# Shaping an antibody against an Imm8 family immunity protein

We start with an antibody Fv whose heavy-chain CDR3 lies across the strands of our target, an Imm8 family immunity protein from Paenibacillaceae. Every structure and binding effect we discuss is predicted by computation, not measured.

Target: MMIVPVLKETHTFYEPEFEDDFCISVVADIGIQDSDGADQFYFSVISPIALKKLLEEDQIISGRGYLISSKFNLELVRAQISKMLTECIRPTWEEAAQAINRHLCWEYDNIQYETLDEALEKISEQK

Starting design: VH: QVQLVQSGAEVKKPGASVKVSCKAFGYNFTQSYIHWVRQAPGQGLEWVGWIKISSGNTNYAQKFQGRVTMTRDTSISTAYMELSRLRSDDTAVYYCARQLHLFPILNIWGQGTMVTVSS VL: DIQMTQSPSSVSASVGDRVTIACRASESIKQNLNWYQQRPGKAPQLLIYAAKYLQSGVPSRFSGSGSGTDFTLTINSLQPEDFATYYCQQAYSDSWTFGGGTKLEIK

Structure prediction before any mutation:
């Protein structure tokens, strides 16, 4: 009846070179509990030092698609994603994926919309 | 559906400039990079550079430094690549491709724009 | 720039065959290597990322391996739709580069 999204895998391109200065790109393979298959959701795990560097470049950044962490620990990342997924149980996969998409970047984000993210981004650009 | 739609084919003379557009549909354009990759007839893929849509920051392959300019207009979700001082060896199909967020893959590609440079 | 060398430049094979394509980087790129498939007249499509992970929707007969400088793409039990050109691409440095491509032809 309800779609329960679960984390299947996480993948990264590399390990952080520095313990306290990193920005690691991660993909989460998230699918339906007890079913094969998954969609990809992109995000970054970013240290405070790397975040400060990024803010010097962009001045204001939407928080969507970022997990801020003092050290890179993939098990803690997986646990945080799994915790988030408990809030994303919906009647259909599309609705669950859209709920996940509020936090992570869904590979099939296909909604023509003024999202909360777009509204926040406009506000952020003004500050 | 996520899609990149590029402007039509161009025929140019040596020394001219060309500007190719790439319009994005179905995703948050400002949380992406647009890369440009070209392919001369019968040849392989060649990376030209990227533009970070949120900031407008660019990074170009050394070969194109000084001849390429990448821009975007976020109000119409469109990226542009302009190549100046065209030569016959710039004849190629030019693709735009999306990198969503910081994950370093090109998972959505435009249909390509043929640019022909001949006298 | 980091140079990416693919071999062979072409390979002939039959449906059902197993094919291996190699890619070598001029310096270590760790696992920052992607594979793309390009069918004739079409835009490239992402096949494998980070050396070994399949992109969404890619059949399990494709696999990738390697790290550092030496990488391989393997296709088990070739299908008719697999006859295409394959490119490796490094995303380690600020300036991305593609390999020269490997054309996979029907024998």
């Amino acid at each position: 009846m309800m779609i329960v999204p679960v984390l299947k895998e996480t993948h990264t391109f590399y390990e952080p070179e520095f313990e306290d200065d990193f920005c690691i790109s991660v993909v989460a393979d998230i699918g339906i509990q007890d079913s094969d298959g998954a969609d990809q959701f992109y995000f970054s795990v970013i240290s405070p030092i790397a975040l400060k560097k990024l803010l010097e470049e962009d001045q204001i950044i939407s928080g969507r698609g970022y997990l801020i962490s003092s050290k890179f620990n993939l098990e803690l990342v997986r646990a945080q994603i799994s915790k988030m997924l408990t809030e994303c149980i919906r009647p259909t996969w599309e609705e669950a994926a859209q709920a996940i998409n509020r936090h992570l970047c869904w590979e099939y984000d296909n909604i023509q919309y003024e999202t909360l993210d777009e509204a926040l981004e406009k506000i952020s650009e003004q500050k | 559906q996520v899609q990149l739609v590029q402007s039509g084919a161009e025929v140019k003379k040596p020394g001219a400039s060309v500007k190719v557009s790439c319009k994005a549909f179905g995703y948050n354009f400002t949380q992406s990079y647009i890369h440009w990759v070209r392919q001369a007839p019968g040849q392989g893929l060649e990376w030209v550079g990227w533009i970070k849509i949120s900031s407008g920051n660019t990074n170009y392959a050394q070969k194109f430094q000084g001849r390429v300019t990448m821009t975007r207009d976020t109000s119409i979700s469109t990226a542009y690549m302009e190549l100046s001082r065209l030569r016959s060896d710039d004849t190629a199909v030019y693709y735009c491709a999306r990198q969503l967020h910081l994950f370093p893959i090109l998972n959505i590609w435009g249909q390509g724009t043929m640019v022909t440079v001949s006298s | 720039d980091i140079q990416m060398t693919q071999s062979p430049s072409s390979v002939s094979a039959s449906v059902g065959d197993r094919v291996t394509i190699a890619c070598r980087a001029s310096e270590s790129i760790k696992q920052n290597l992607n594979w793309y498939q390009q069918r004739p007249g079409k835009a490239p499509q992402l096949l494998i990322y980070a050396a070994k992970y399949l992109q969404s929707g890619v059949p399990s007969r494709f696999s990738g391996s390697g790290s550092g400088t030496d990488f391989t793409l393997t296709i088990n039990s070739l299908q008719p739709e697999d006859f295409a050109t394959y490119y490796c691409q490094q995303a380690y440095s600020d300036s991305w580069t593609f390999g020269g491509g490997t054309k996979l032809e029907i024998k």

Numbering runs sequentially along each chain, and antibody residues are marked heavy or light. At the centre, heavy Phe103 rests against target Phe13, Ser25, Val26, Val27 and Tyr42. On one flank, heavy Lys52 forms salt bridges with target Glu57 and Asp58. On the other, light Tyr49 and Tyr53 meet target His11. Each candidate is made from, and compared with, the best design so far, which we call the parent.

## 1. Heavy T30I/light N32Q

With heavy T30I/light N32Q, the ranking is about unchanged. Heavy position 30 makes no lasting contact either way. The longer light Gln32 reaches target Phe13 as well as Tyr14, to no apparent benefit, so the parent stays.

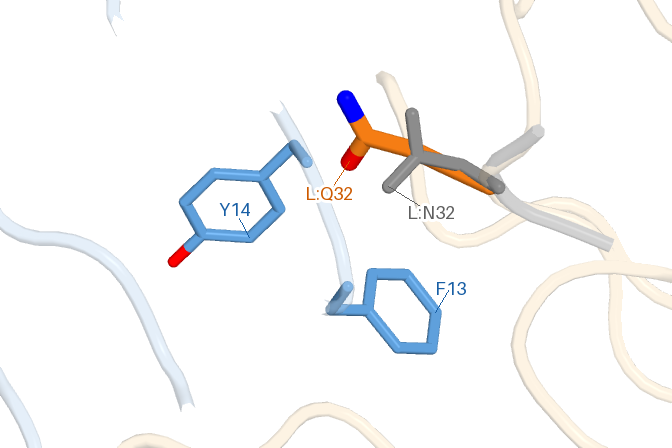
Light N32Q beside target Phe13 and Tyr14, with the old side chain gray, the new one orange and target residues blue. Only one of the repeated predictions is pictured each time, with dashes for its possible hydrogen bonds; the text follows the consensus of the predictions, so the two can differ.

## 2. Heavy F103H/I105F

Heavy F103H/I105F outperforms the parent in silico. Heavy His103 gives up packing against target Phe13 and Val27, but hydrogen-bonds to the backbone of Val26 and Phe43, which a phenyl ring cannot do. Heavy Phe105 covers target Phe13 and Tyr42, as isoleucine did. Either swap could contribute, and we carry both forward.

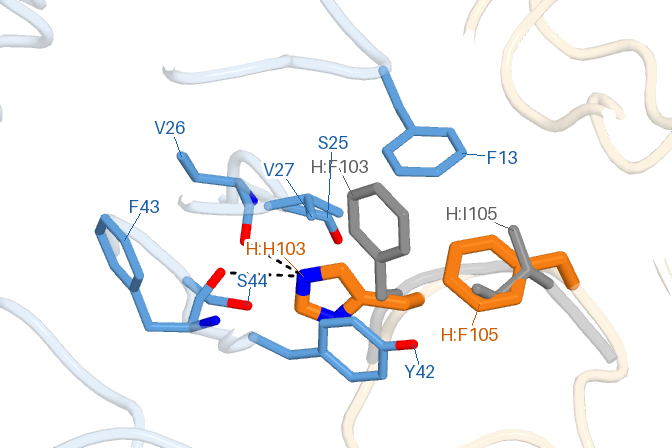
Heavy F103H/I105F among target Phe13, Val26, Tyr42 and Phe43.

## 3. Heavy N28D/H101R

Predicted affinity is higher with heavy N28D/H101R. In CDR1, heavy Asp28 turns a glancing contact with target Tyr113 into packing and a backbone hydrogen bond. Heavy Arg101 trades histidine's bonds to target Ser44 and Gly65 for one to the Arg64 backbone, despite the nearby positive charge. With other contacts also lost, the gain has no clear explanation. This candidate becomes the parent.

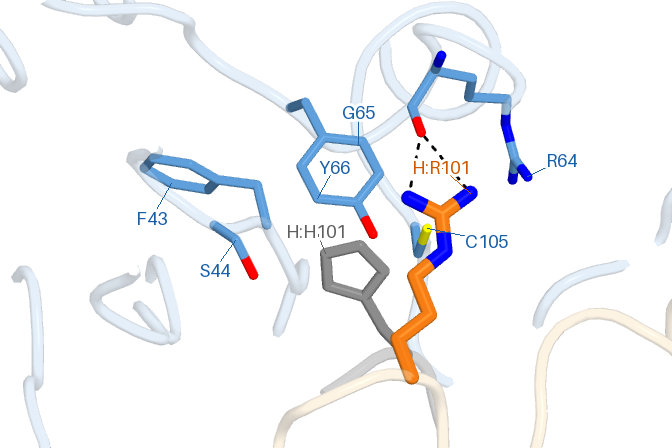
Heavy H101R near target Ser44, Arg64, Gly65 and Cys105.

## 4. Light Y53N

Light Y53N ranks lower and is dropped. This CDR2 asparagine still touches target His11 and even hydrogen-bonds to it, but light Tyr49 loses its bonds to target His11 and Gln40. The original ring may help keep that neighbouring network in place.

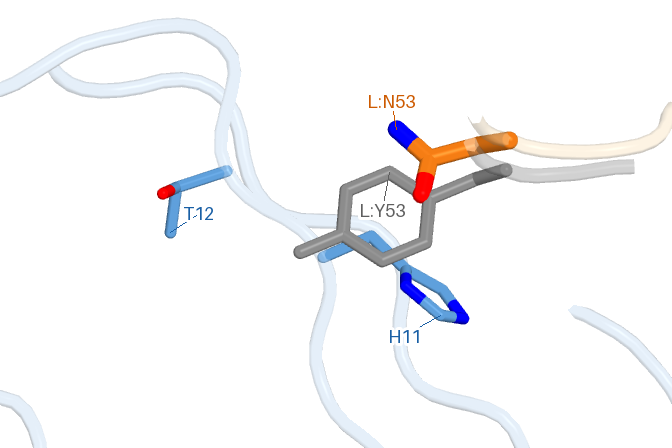
Light Y53N beside target His11 and Thr12.

## 5. Heavy S55P/L102K

Heavy S55P/L102K is predicted to destabilize the complex severely. In CDR2, heavy Pro55 loses serine's contact with target Glu57 and only grazes Asp58. Heavy Lys102 keeps its backbone bond to target Ser25, but may put a charge in unwelcoming surroundings. We cannot separate these effects, and we keep neither swap.

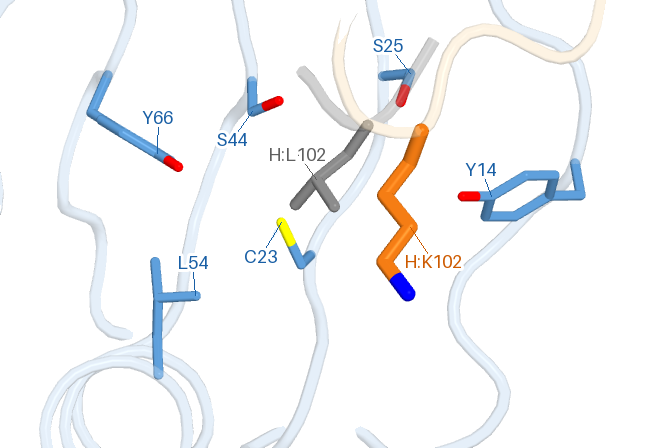
Heavy L102K near target Cys23, Ser25, Leu54 and Tyr66.

## 6. Heavy L102H

Heavy L102H ranks higher, giving us a new parent. Where leucine offered only a backbone bond to target Ser25, histidine also nestles against Cys23, Leu54 and Tyr66 and hydrogen-bonds to that tyrosine. A flat ring with polar nitrogens seems to suit this partly greasy patch. Nearby, heavy Leu100 gains contact with target Cys105.

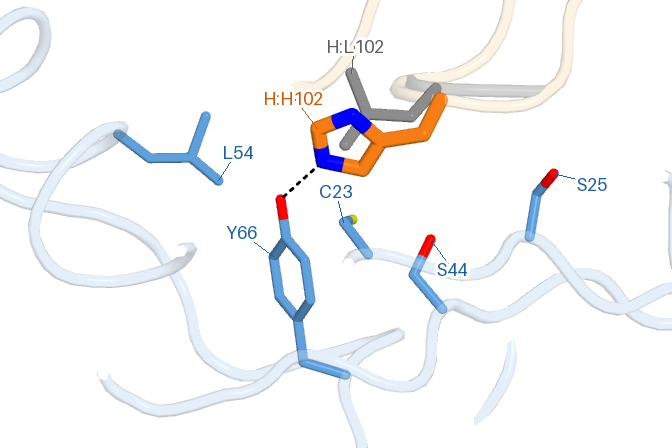
Heavy L102H among target Cys23, Ser25, Leu54 and Tyr66.

## 7. Heavy H102G/H103F

Heavy H102G/H103F underperforms in silico by a wide margin. Glycine retains the backbone bond to target Ser25 but has no side chain to offer Cys23, Leu54 or Tyr66. Phenylalanine packs broadly, yet forfeits the bonds to the target backbone. Both losses plausibly matter, and the histidines stay.

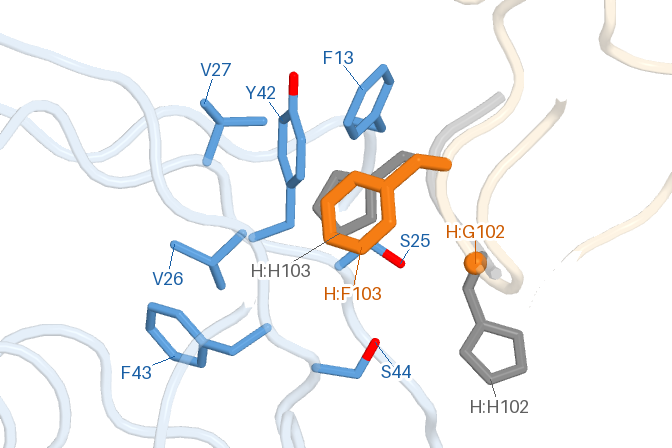
Heavy H102G/H103F with target Phe13, Ser25, Val26 and Phe43.

## 8. Heavy Q31R

For heavy Q31R, predicted affinity is lower. In this parent, heavy Gln31 hydrogen-bonds to target Ser62 and Arg64. Arginine reaches only the Arg64 backbone, while heavy Arg101 loses its own bond there. Perhaps too many arginines crowd this target loop. We retain glutamine.

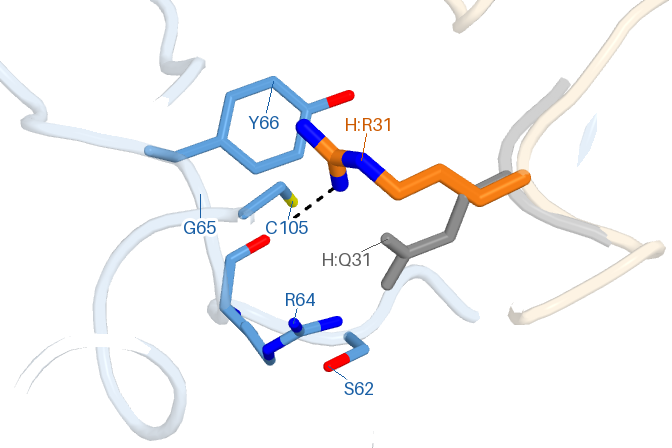
Heavy Q31R beside target Ser62, Arg64 and Gly65.

## 9. Light Y49V/Y53F

Light Y49V/Y53F ranks far lower, so the parent stands. Light Tyr49, a framework residue, hydrogen-bonds to target His11 and Gln40 and leans on Phe13 and Val27; valine keeps only Phe13. Light Phe53 still meets target His11, while heavy CDR3 loses bonds to target Ser25 and Val26. The contacts point toward the valine, though neither swap is tested alone.

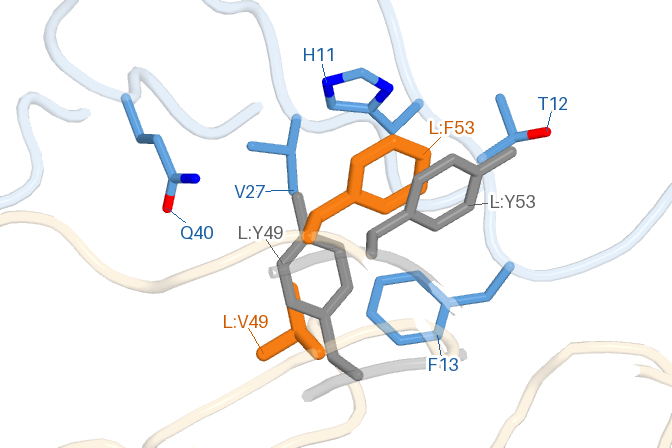
Light Y49V/Y53F with target His11, Phe13, Val27 and Gln40.

## 10. Heavy S54R/light Q55N

Heavy S54R/light Q55N leaves predicted affinity about level. Heavy Arg54 exchanges serine's hydrogen bond to target Asp58 for packing there and a bond to the Ile60 backbone, possibly an even trade. Light position 55 only brushes target Gln40 and Tyr42 in either form. Neither swap goes forward.

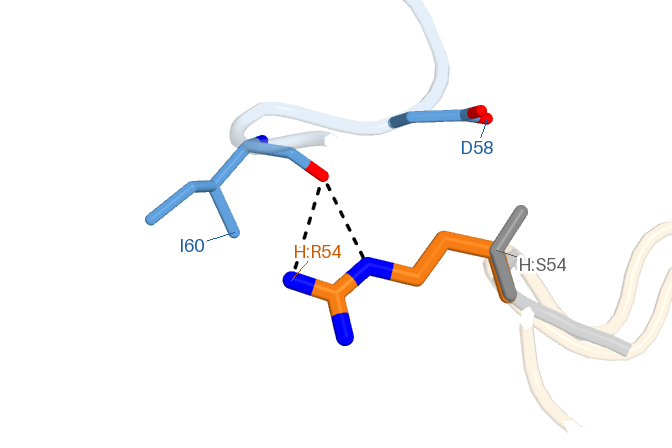
Heavy S54R beside target Asp58 and Ile60.

## 11. Light Y53N

Light Y53N, now on the current parent, again underperforms in silico and is set aside. Asparagine stays against target His11, but light Tyr49 once more loses its hydrogen bond to that histidine. The repetition supports an indirect role for the ring.

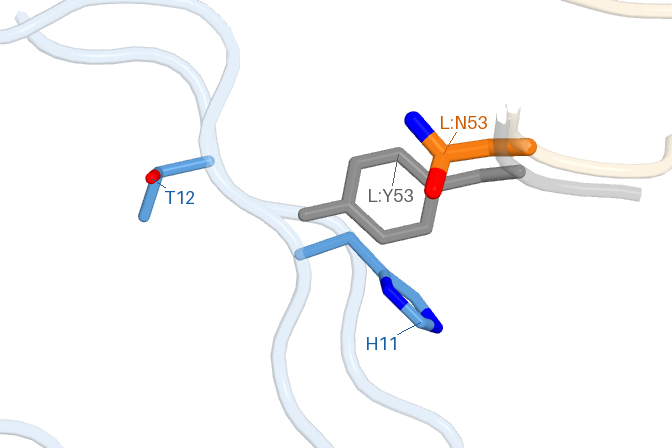
Light Y53N next to target His11 and Thr12.

## 12. Heavy H103F

On its own, heavy H103F is predicted to destabilize the complex. Phenylalanine regains target Phe13 and Val27 but loses the bonds to the Val26 and Phe43 backbone, and new polar contacts elsewhere do not rescue it. This site apparently values hydrogen bonding over extra packing, so histidine stays. The drop is smaller than in candidate 7, suggesting that glycine carried its own cost there.

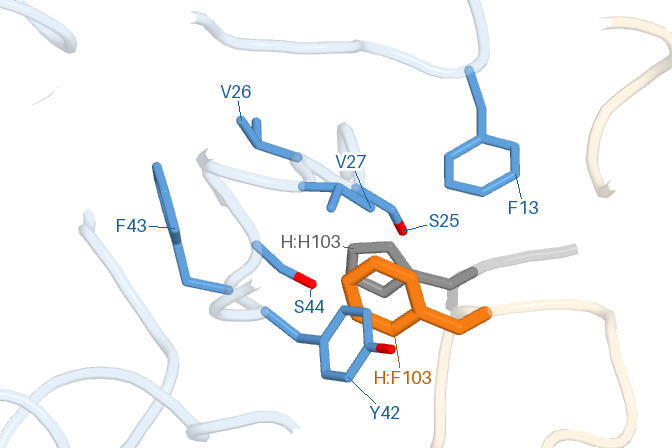
Heavy H103F among target Phe13, Val26, Val27 and Phe43.

## 13. Light Y53W

Light Y53W ranks alongside the parent. Tryptophan preserves the contact with target His11 and extends to Glu9, while light Tyr49 keeps its bonds. A larger aromatic seems tolerated without adding anything, and we stay with tyrosine.

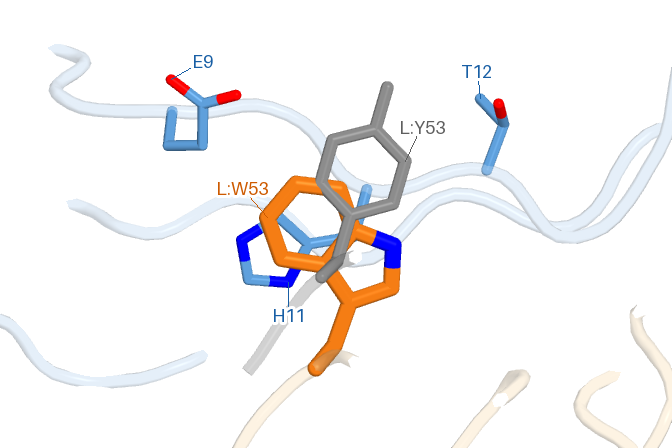
Light Y53W beside target Glu9, His11 and Thr12.

## 14. Heavy Q31R/light Y53F

Predicted affinity is lower for heavy Q31R/light Y53F, and the parent remains. Heavy Arg31 loses target Ser62 and sits near the positive charge of Arg64. Light Phe53 holds onto target His11, but light Tyr49 loses its bond to target Gln40. Since the arginine ranks lower by itself, the phenylalanine's share is uncertain.

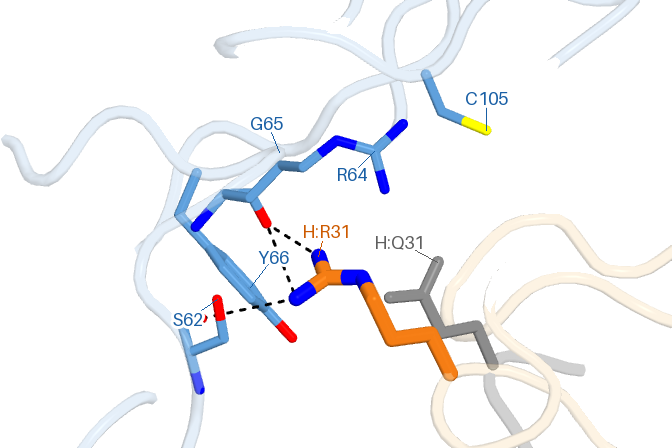
Heavy Q31R near target Ser62, Arg64 and Tyr66.

## 15. Light Y53T

Light Y53T ranks lower and is not kept. Threonine touches target His11, yet, as with asparagine, the bond from light Tyr49 to that histidine disappears. Simply touching the histidine appears insufficient without an aromatic ring.

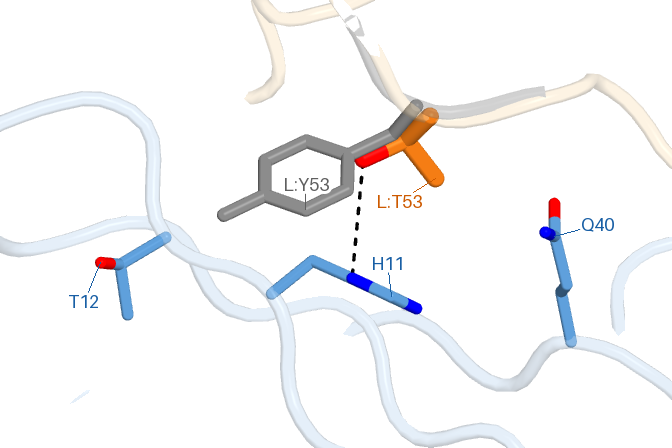
Light Y53T with target His11, Thr12 and Gln40.

## What this target wants

Our best design is candidate 6, which carries heavy N28D/H101R/L102H/F103H/I105F. It ranks far higher than the start, and its interface is predicted with confidence.

Final design: VH: QVQLVQSGAEVKKPGASVKVSCKAFGYDFTQSYIHWVRQAPGQGLEWVGWIKISSGNTNYAQKFQGRVTMTRDTSISTAYMELSRLRSDDTAVYYCARQLRHHPFLNIWGQGTMVTVSS VL: DIQMTQSPSSVSASVGDRVTIACRASESIKQNLNWYQQRPGKAPQLLIYAAKYLQSGVPSRFSGSGSGTDFTLTINSLQPEDFATYYCQQAYSDSWTFGGGTKLEIK

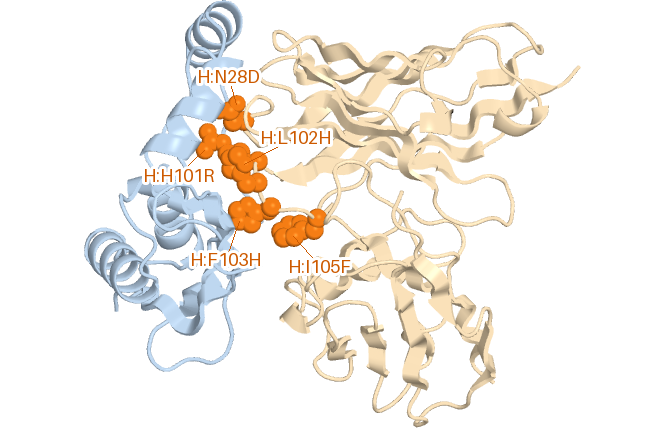
The final complex, with the target pale blue, the binder pale orange and side chains that differ from the start as orange spheres.

At the centre, the predictions favor rings that both pack and hydrogen-bond: heavy His102 against target Cys23, Leu54 and Tyr66, and heavy His103 against the backbone of target Val26 and Phe43. Heavy Phe105, Arg101 and Asp28 come from higher-ranking pairs, though their individual worth is untested.

On the flanks, they favor keeping light Tyr49 bonded to target His11 and Gln40, tyrosine or tryptophan at light 53, and neutral, polar heavy Gln31 beside target Arg64. Heavy Lys52, never varied, and the small polar residues around it meet acidic target Glu57 and Asp58.

The predictions argue against arginine at heavy 31, phenylalanine at heavy 103 and small polar side chains at light 53. On the weaker evidence of paired swaps, they also discourage lysine or glycine at heavy 102, proline at heavy 55 and valine at light 49.